User: The target is an acyl-CoA thioester hydrolase from Pantoea.

Target sequence: MFSKSYAVDPQHIDFQGVMDGLFYPFYFEWARHAYFSEEFGINLDQLFELGHMYVVLEYRMKFKKSVHRNETVVITCHVEKHEKPTRVNVVQKMFVDGVIAAEGNFVCTCMIKGRPSIPQVIKNLI

Starting binder: MEEYEYSAEGYFSEPYMELLRRAYARARRYFRRRDLEGMEVTVRPFYRNGRLVMLEVTVEARGRRVTVRVYYD

This is the structural model for those sequences.
């Protein structure tokens, strides 16, 4: 399964030593963008230059364990079918030392000439 | 058209982060504890003409569920 590791940025840690809930999506997004590039060859900057916009329509996140200063998060990514054919679920889990800290489900689409769609390479997998 | 007009920006655009921050601040008034464990958050951005207009945030924890809507202006 695809994964990426990130050292926790001290600026994301509050004075009590835990990551603020606002910053969890940063780490999920970094991993998700790497996932698109490395697994599917999807470069979001190139899509934007072609007038194609990759967007997150909504997400759901579950917090299970606090993330602390000086920790490293490992984030996994995979895609699942969404009930609407123009959308895809990007399912992500965040681990610290092999223990799940958070989960995220990101509903994504690509806007092409104002219409939602999914790249064919992703359609072929789900 | 319709419910969504989109941009290429992710969650870290300044408008998006500002709304998310405000939504969290409002939602936390309904939860006396600060820890995130057991919390579930659903976020739905709404765009018009390629600009973020509103963020709908639902927070659920400890048997309680709260939905807040924050507008970008």
């Amino acid at each position: 399964m695809f994964s990426k590791s990130y050292a926790v940025d001290p600026q994301h840690i509050d004075f009590q030593g835990v990551m603020d809930g606002l910053f969890y999506p940063f780490y999920f997004e970094w991993a998700r963008h790497a996932y698109f590039s490395e697994e599917f060859g999807i470069n979001l900057d190139q899509l934007f230059e072609l007038g194609h916009m990759y967007v997150v329509l909504e997400y759901r996140m579950k917090f299970k364990k606090s993330v602390h200063r000086n920790e490293t998060v490992v984030i996994t990514c995979h895609v699942e079918k969404h009930e609407k054919p123009t959308r895809v679920n990007v399912v992500q889990k965040m681990f610290v030392d092999g223990v799940i800290a958070a989960e995220g489900n990101f509903v994504c689409t690509c806007m092409i000439k104002g219409r939602p769609s999914i790249p064919q390479v992703i359609k072929n997998l789900i | 058209m319709e419910e969504y007009e989109y941009s290429a920006e992710g969650y870290f655009s300044e408008p998006y982060m500002e709304l998310l921050r405000r939504a969290y601040a409002r939602a936390r008034r309904y939860f006396r504890r600060r820890d995130l464990e057991g919390m579930e958050v659903t976020v739905r951005p709404f765009y018009r003409n390629g600009r973020l207009v509103m963020l709908e945030v639902t927070v659920e924890a400890r048997g309680r569920r709260v939905t807040v809507r924050v507008y970008y202006d």

All structures and binding changes discussed here are computed predictions, unconfirmed by measurement.

In the first round, is R34Y/E40F in the binder favourable?

Model: Neutral, by prediction, so the starting design remains the template. The binder's Y34 only grazes target Q16. On the binder's strand, F40 still lies against target R60 and K62 but loses the salt bridge to R60. The binder's E60 forms one instead, which may compensate.

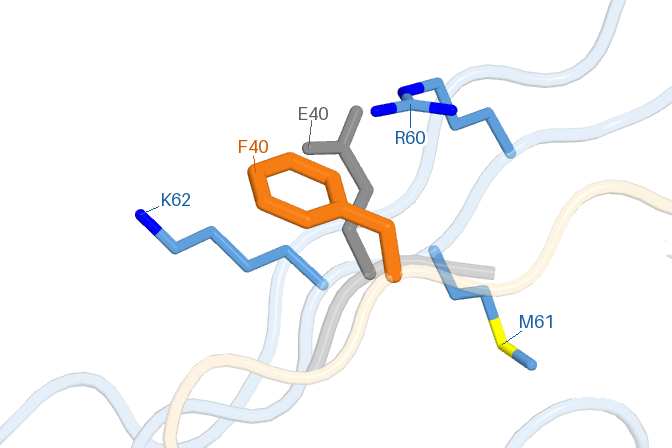
E40F beside target R60, M61 and K62, with the old side chain gray, the new one orange and target residues blue. Here and below, any dashes link polar atoms that lie close in one sampled model; the text follows the consensus of the predictions, so the two can differ.

User: What's the likely effect of Y6W/F12V?

Model: Likely no real change in predicted binding. Both positions are in a binder loop. W6 covers target V55, L57 and M111, just as tyrosine does. The smaller V12 gives up target P25 and F26 and keeps E29, while binder M39 gains contact with target F63. The template stays.

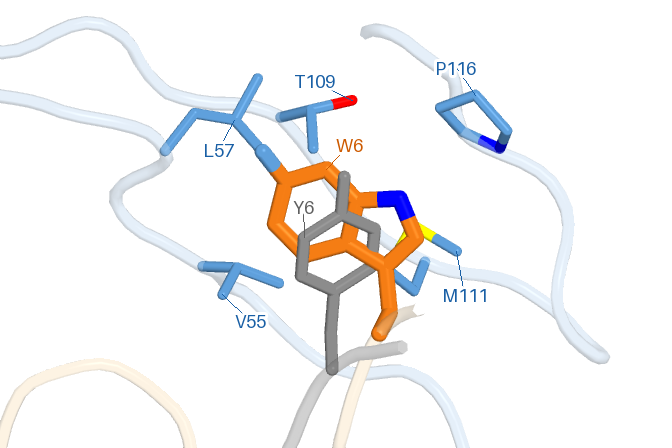
Y6W with target V55, L57 and M111.

User: After Y24E/R44M, how well does the binder bind?

Model: Less well, the predictions say. Binder Y24, on the helix, rests against target G21 and L22. Glutamate keeps only L22 and brings a negative charge near target D20. On the strand, M44 still touches target E58 but cannot form arginine's salt bridge. Either change could explain the loss, and neither is kept.

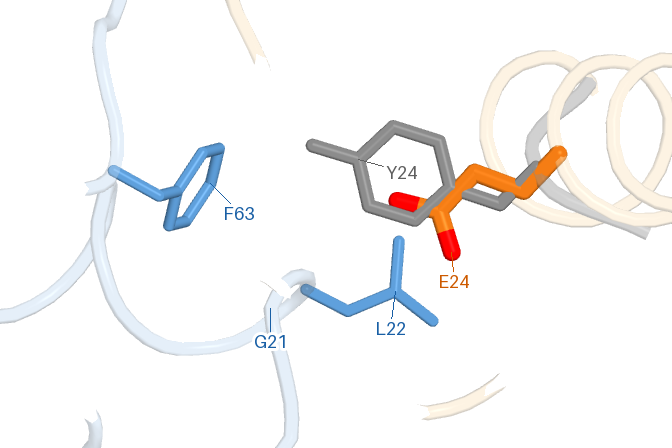
Y24E with target G21, L22 and F63.

User: Is Y24F/E40R a favourable change?

Model: No, it is predicted to be strongly unfavourable and is dropped. Binder F24 preserves the contacts with target G21 and L22, whereas R40 loses target R60 and touches only K62. A positive side chain beside two positive target residues is the likelier problem, though the missing hydroxyl at binder position 24 may also matter.

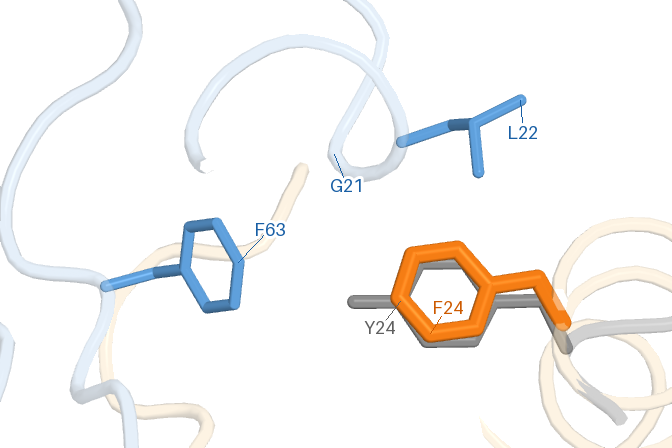
Y24F with target G21, L22 and F63.

User: What would R21S/E40R do?

Model: The prediction is a loss in binding, so the template stands. Serine is short and hardly reaches target L22, which the binder's helical R21 leans on. R40 again forfeits the salt bridge to target R60, and binder E37 loses target K64 and K65. Charge repulsion is again plausible, but the two replacements cannot be separated.

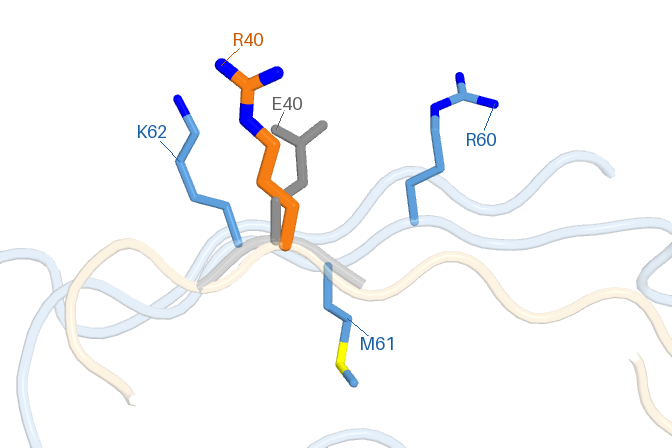
E40R with target R60, M61 and K62.

User: How well does it bind with Y6F/R44H?

Model: Less well than the template, by prediction, so both are set aside. Binder F6 meets the same hydrophobic patch as tyrosine, target V55, L57 and M111. H44 trades the salt bridge with target E58 for a hydrogen bond. Together with the R44M round, this suggests that E58 prefers a fully charged partner.

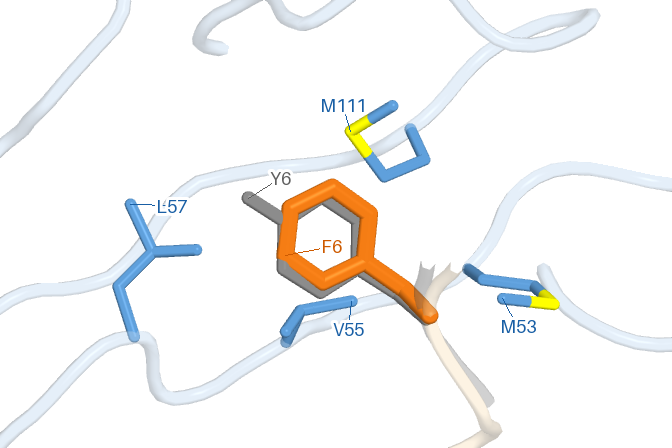
Y6F with target M53, V55, L57 and M111.

User: Could you say whether M1P/P45L is favourable?

Model: Yes, it is predicted to be favourable, and it becomes the template. Binder position 1 has no lasting target contact either way. P45 only brushes target V56 and L57, and proline has no backbone NH to offer a neighbouring strand. L45 forms a backbone hydrogen bond with target L57 and nestles against V56, L57 and Y59. Binder Y47 also gains a hydrogen bond to the backbone of target V56. The longer strand pairing probably explains the gain.

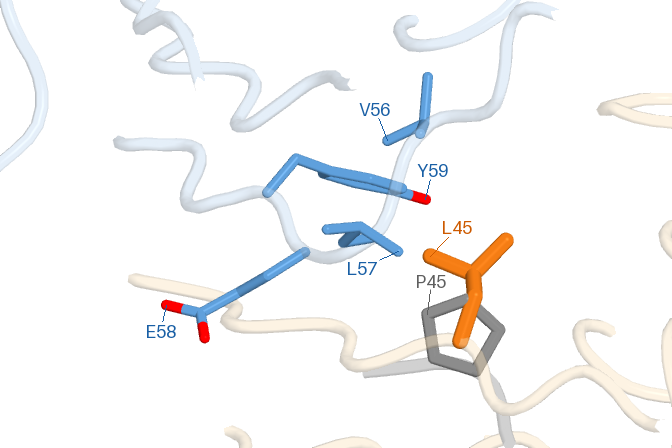
P45L with target V56, L57, E58 and Y59.

User: What's the likely effect of R34F/L36T?

Model: Little change in expected binding, and the template stays. In the loop before the binder's strand, F34 loses arginine's contact with target Q16. L36 sits among target G21, Y24 and F63, while T36 merely skims F63. These loop contacts appear to contribute little.

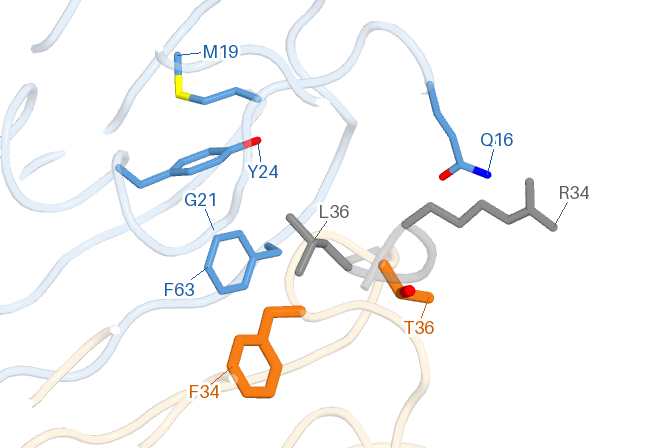
L36T and R34F with target Q16, G21, Y24 and F63.

User: After M17F/L36P, how well does it bind?

Model: About as well as before, by prediction, so neither is adopted. On the binder's helix, F17 keeps methionine's contacts with target L22 and F26 and adds F23. P36 retains leucine's partners, and binder D35 and E37 gain hydrogen bonds to target S66, while binder R34 loses target Q16. The added contacts bring no clear net benefit.

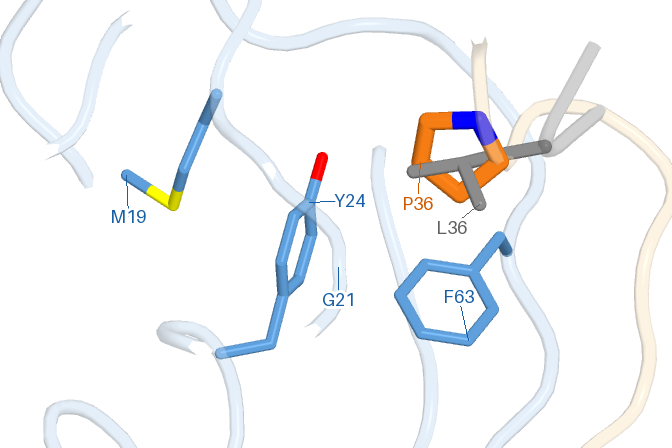
L36P with target M19, G21, Y24 and F63.

User: Is R33K/L36M favourable?

Model: It is predicted to be neutral, leaving the template unchanged. Neither arginine nor lysine at binder loop position 33 holds a steady target contact here. M36 keeps target F63 but lets go of G21 and Y24, again suggesting that those contacts are dispensable.

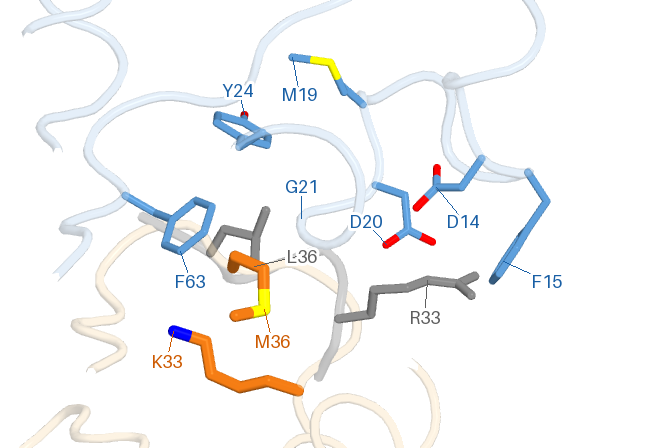
L36M and R33K with target F15, G21, Y24 and F63.

User: What should I expect from S7V/L36Y?

Model: A predicted loss in binding, so neither is kept. Binder V7 loses serine's faint loop contact with target M53. Y36 touches target G21 and F63 but not Y24. The ring may be too bulky here, but the contacts alone don't explain the loss, and S7V could be responsible.

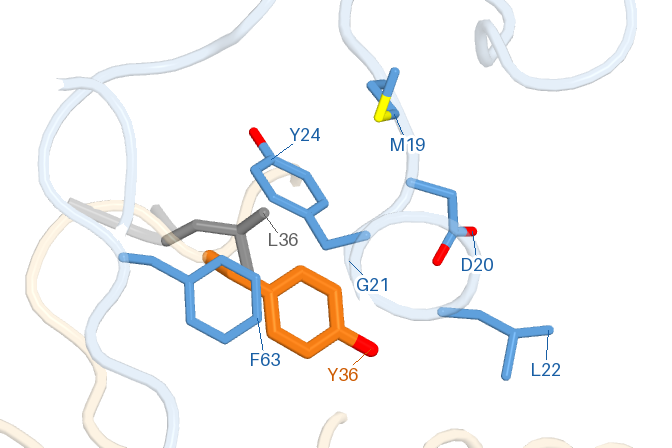
L36Y with target G21, Y24 and F63.

User: How well does it bind after Y6S/L20Y?

Model: Better, according to the predictions, and this is the new template. Binder Y6 by now only grazes target M53, so there is little to lose, and S6 touches target F48. On the helix, Y20 keeps leucine's contact with target L22 and extends to P25. Binder V41 also gains side-chain contact with target M61. The larger ring may fill the space beside the target's helix better, though either replacement could be helping.

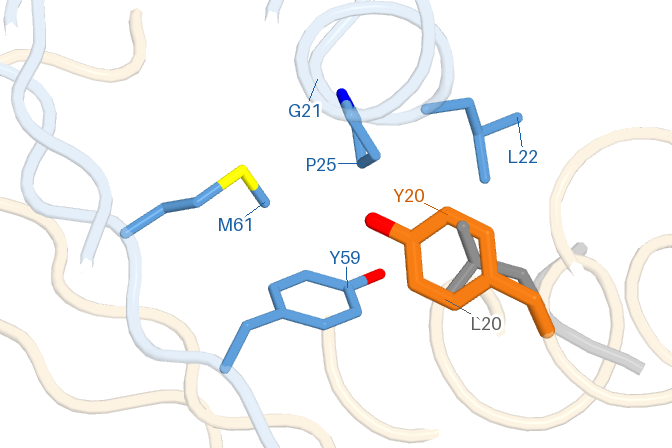
L20Y with target L22, P25, Y59 and M61.

User: Would Y20F/V41K be favourable?

Model: No, the predicted loss is large, and the template stays. Binder F20 loses target P25 and only brushes L22 and Y59. K41 keeps its backbone hydrogen bond to target M61 and its contact with F63, but loses valine's side-chain contact with M61. Binder R21 also leaves target L22. A charge in this hydrophobic spot is probably costly, and removing the tyrosine hydroxyl may contribute.

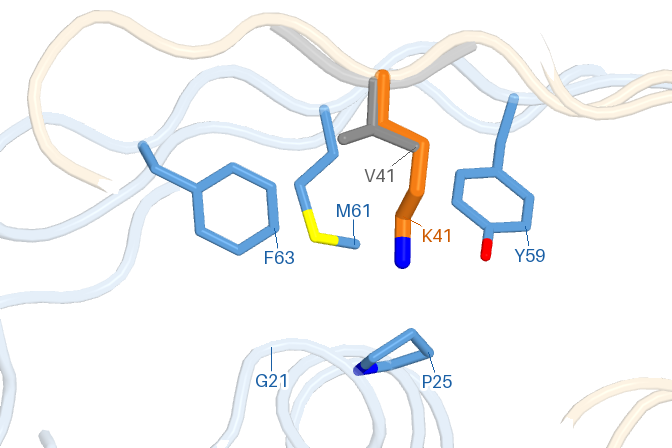
V41K with target P25, Y59, M61 and F63.

User: What's the likely effect of M17F/E37Y?

Model: No real change is predicted, so neither carries forward. Binder F17 reaches target L22, F23 and F26, where methionine in this template meets only F26. In the loop, Y37 lies against target K64 as glutamate does. Once more, a wider footprint gives no clear advantage.

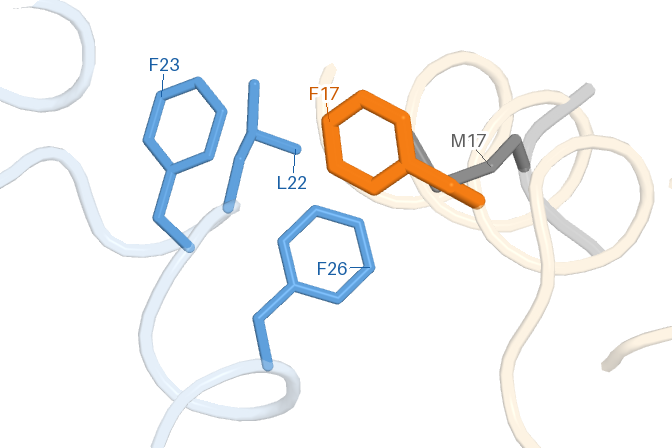
M17F with target L22, F23 and F26.

User: After E3I/S13V/M17F, how well does it bind?

Model: Better by prediction, and all three enter the template. Binder I3 lightly touches target F48, where glutamate has no steady contact, and position 13 stays clear of the target either way. F17 adds target L22 to F26. Since both earlier rounds with M17F are neutral, it cannot simply take the credit. The two loop replacements may help indirectly, but the contacts don't settle this.

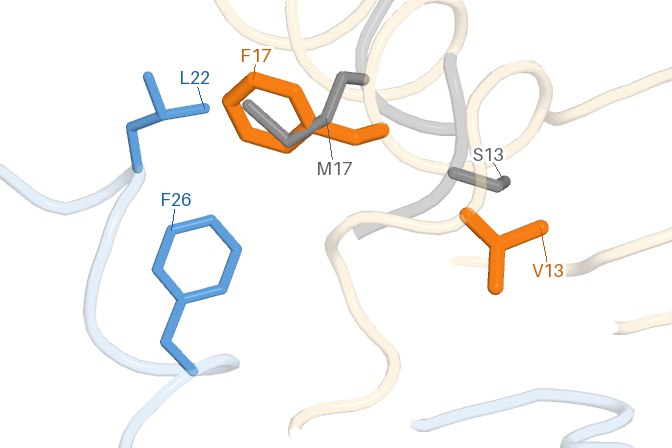
M17F and S13V with target L22 and F26.

User: Is R21K/L36P a favourable change?

Model: No, it is computed to be unfavourable and is not kept. Binder K21 still touches target L22, and P36 adds target G21 and Y24 to F63. Elsewhere, binder R28 gains a salt bridge with target D20, but R44 loses its bridge to target E58 and M39 loses side-chain contact with target F63. Those losses may outweigh the gains. L36P is part of a neutral round earlier, which casts some suspicion on R21K, although the template differs.

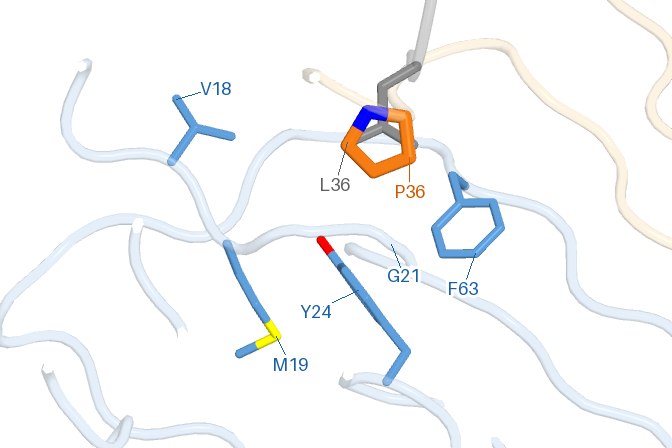
L36P with target G21, Y24 and F63.

User: What's the likely effect of E40K/L45P?

Model: A large predicted loss, with the binder shifting on the target, so the template stays. P45 loses the backbone hydrogen bond to target L57 and the contacts with V56 and Y59, and binder Y47 loses its hold on target V56 and L57. This undoes the extended strand pairing. K40 touches target K62 as glutamate does, but puts like charges together, which may add to the damage.

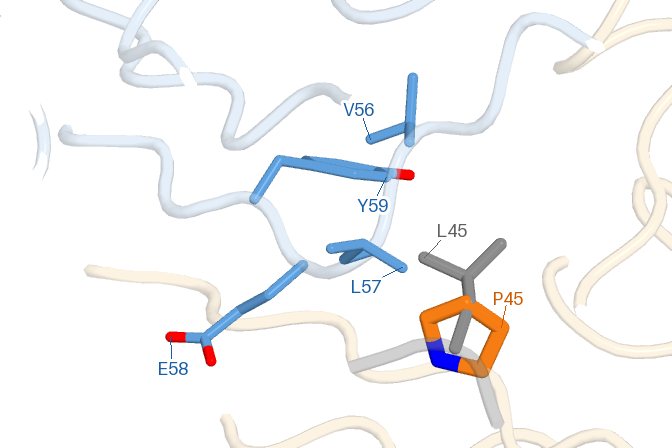
L45P with target V56, L57, E58 and Y59.

User: Which design is best overall, and what does this target want from a binder?

Model: The best carries M1P/E3I/Y6S/S13V/M17F/L20Y/P45L. It is predicted to bind far better than the starting design, with a confidently modelled interface.

Its sequence is: PEIYESSAEGYFVEPYFELYRRAYARARRYFRRRDLEGMEVTVRLFYRNGRLVMLEVTVEARGRRVTVRVYYD

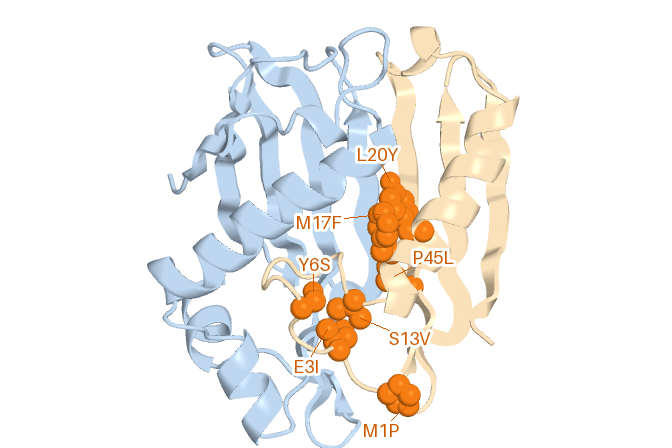
The whole final complex, with the target pale blue, the binder pale orange and side chains that differ from the start as orange spheres.

The predictions favour a binder strand that pairs with the target's strand from L57 to F63. Binder G38 and M39 form backbone hydrogen bonds with target F63, V41 with target M61, V43 with target Y59, and L45 with target L57. Binder Y47 continues the contact along target V55 to L57. Along this strand they favour hydrophobic side chains at 41, 43 and 45, and arginine at 44 opposite target E58. Glutamate suits binder position 40, and phenylalanine appears tolerated.

On the binder's helix, they favour large side chains around target L22: F17 towards target F26, Y20 towards target P25, Y24 over target G21, and R21 against L22 itself. The binder's loops seem more forgiving, with threonine, methionine and leucine faring similarly at 36.

The predictions argue against proline at binder position 45, a positive charge at 40 or 41, a negative charge at 24, and replacing R44 or R21. Because every round changes several residues together, these preferences are inferences, best supported where they recur, as at positions 40, 44 and 45.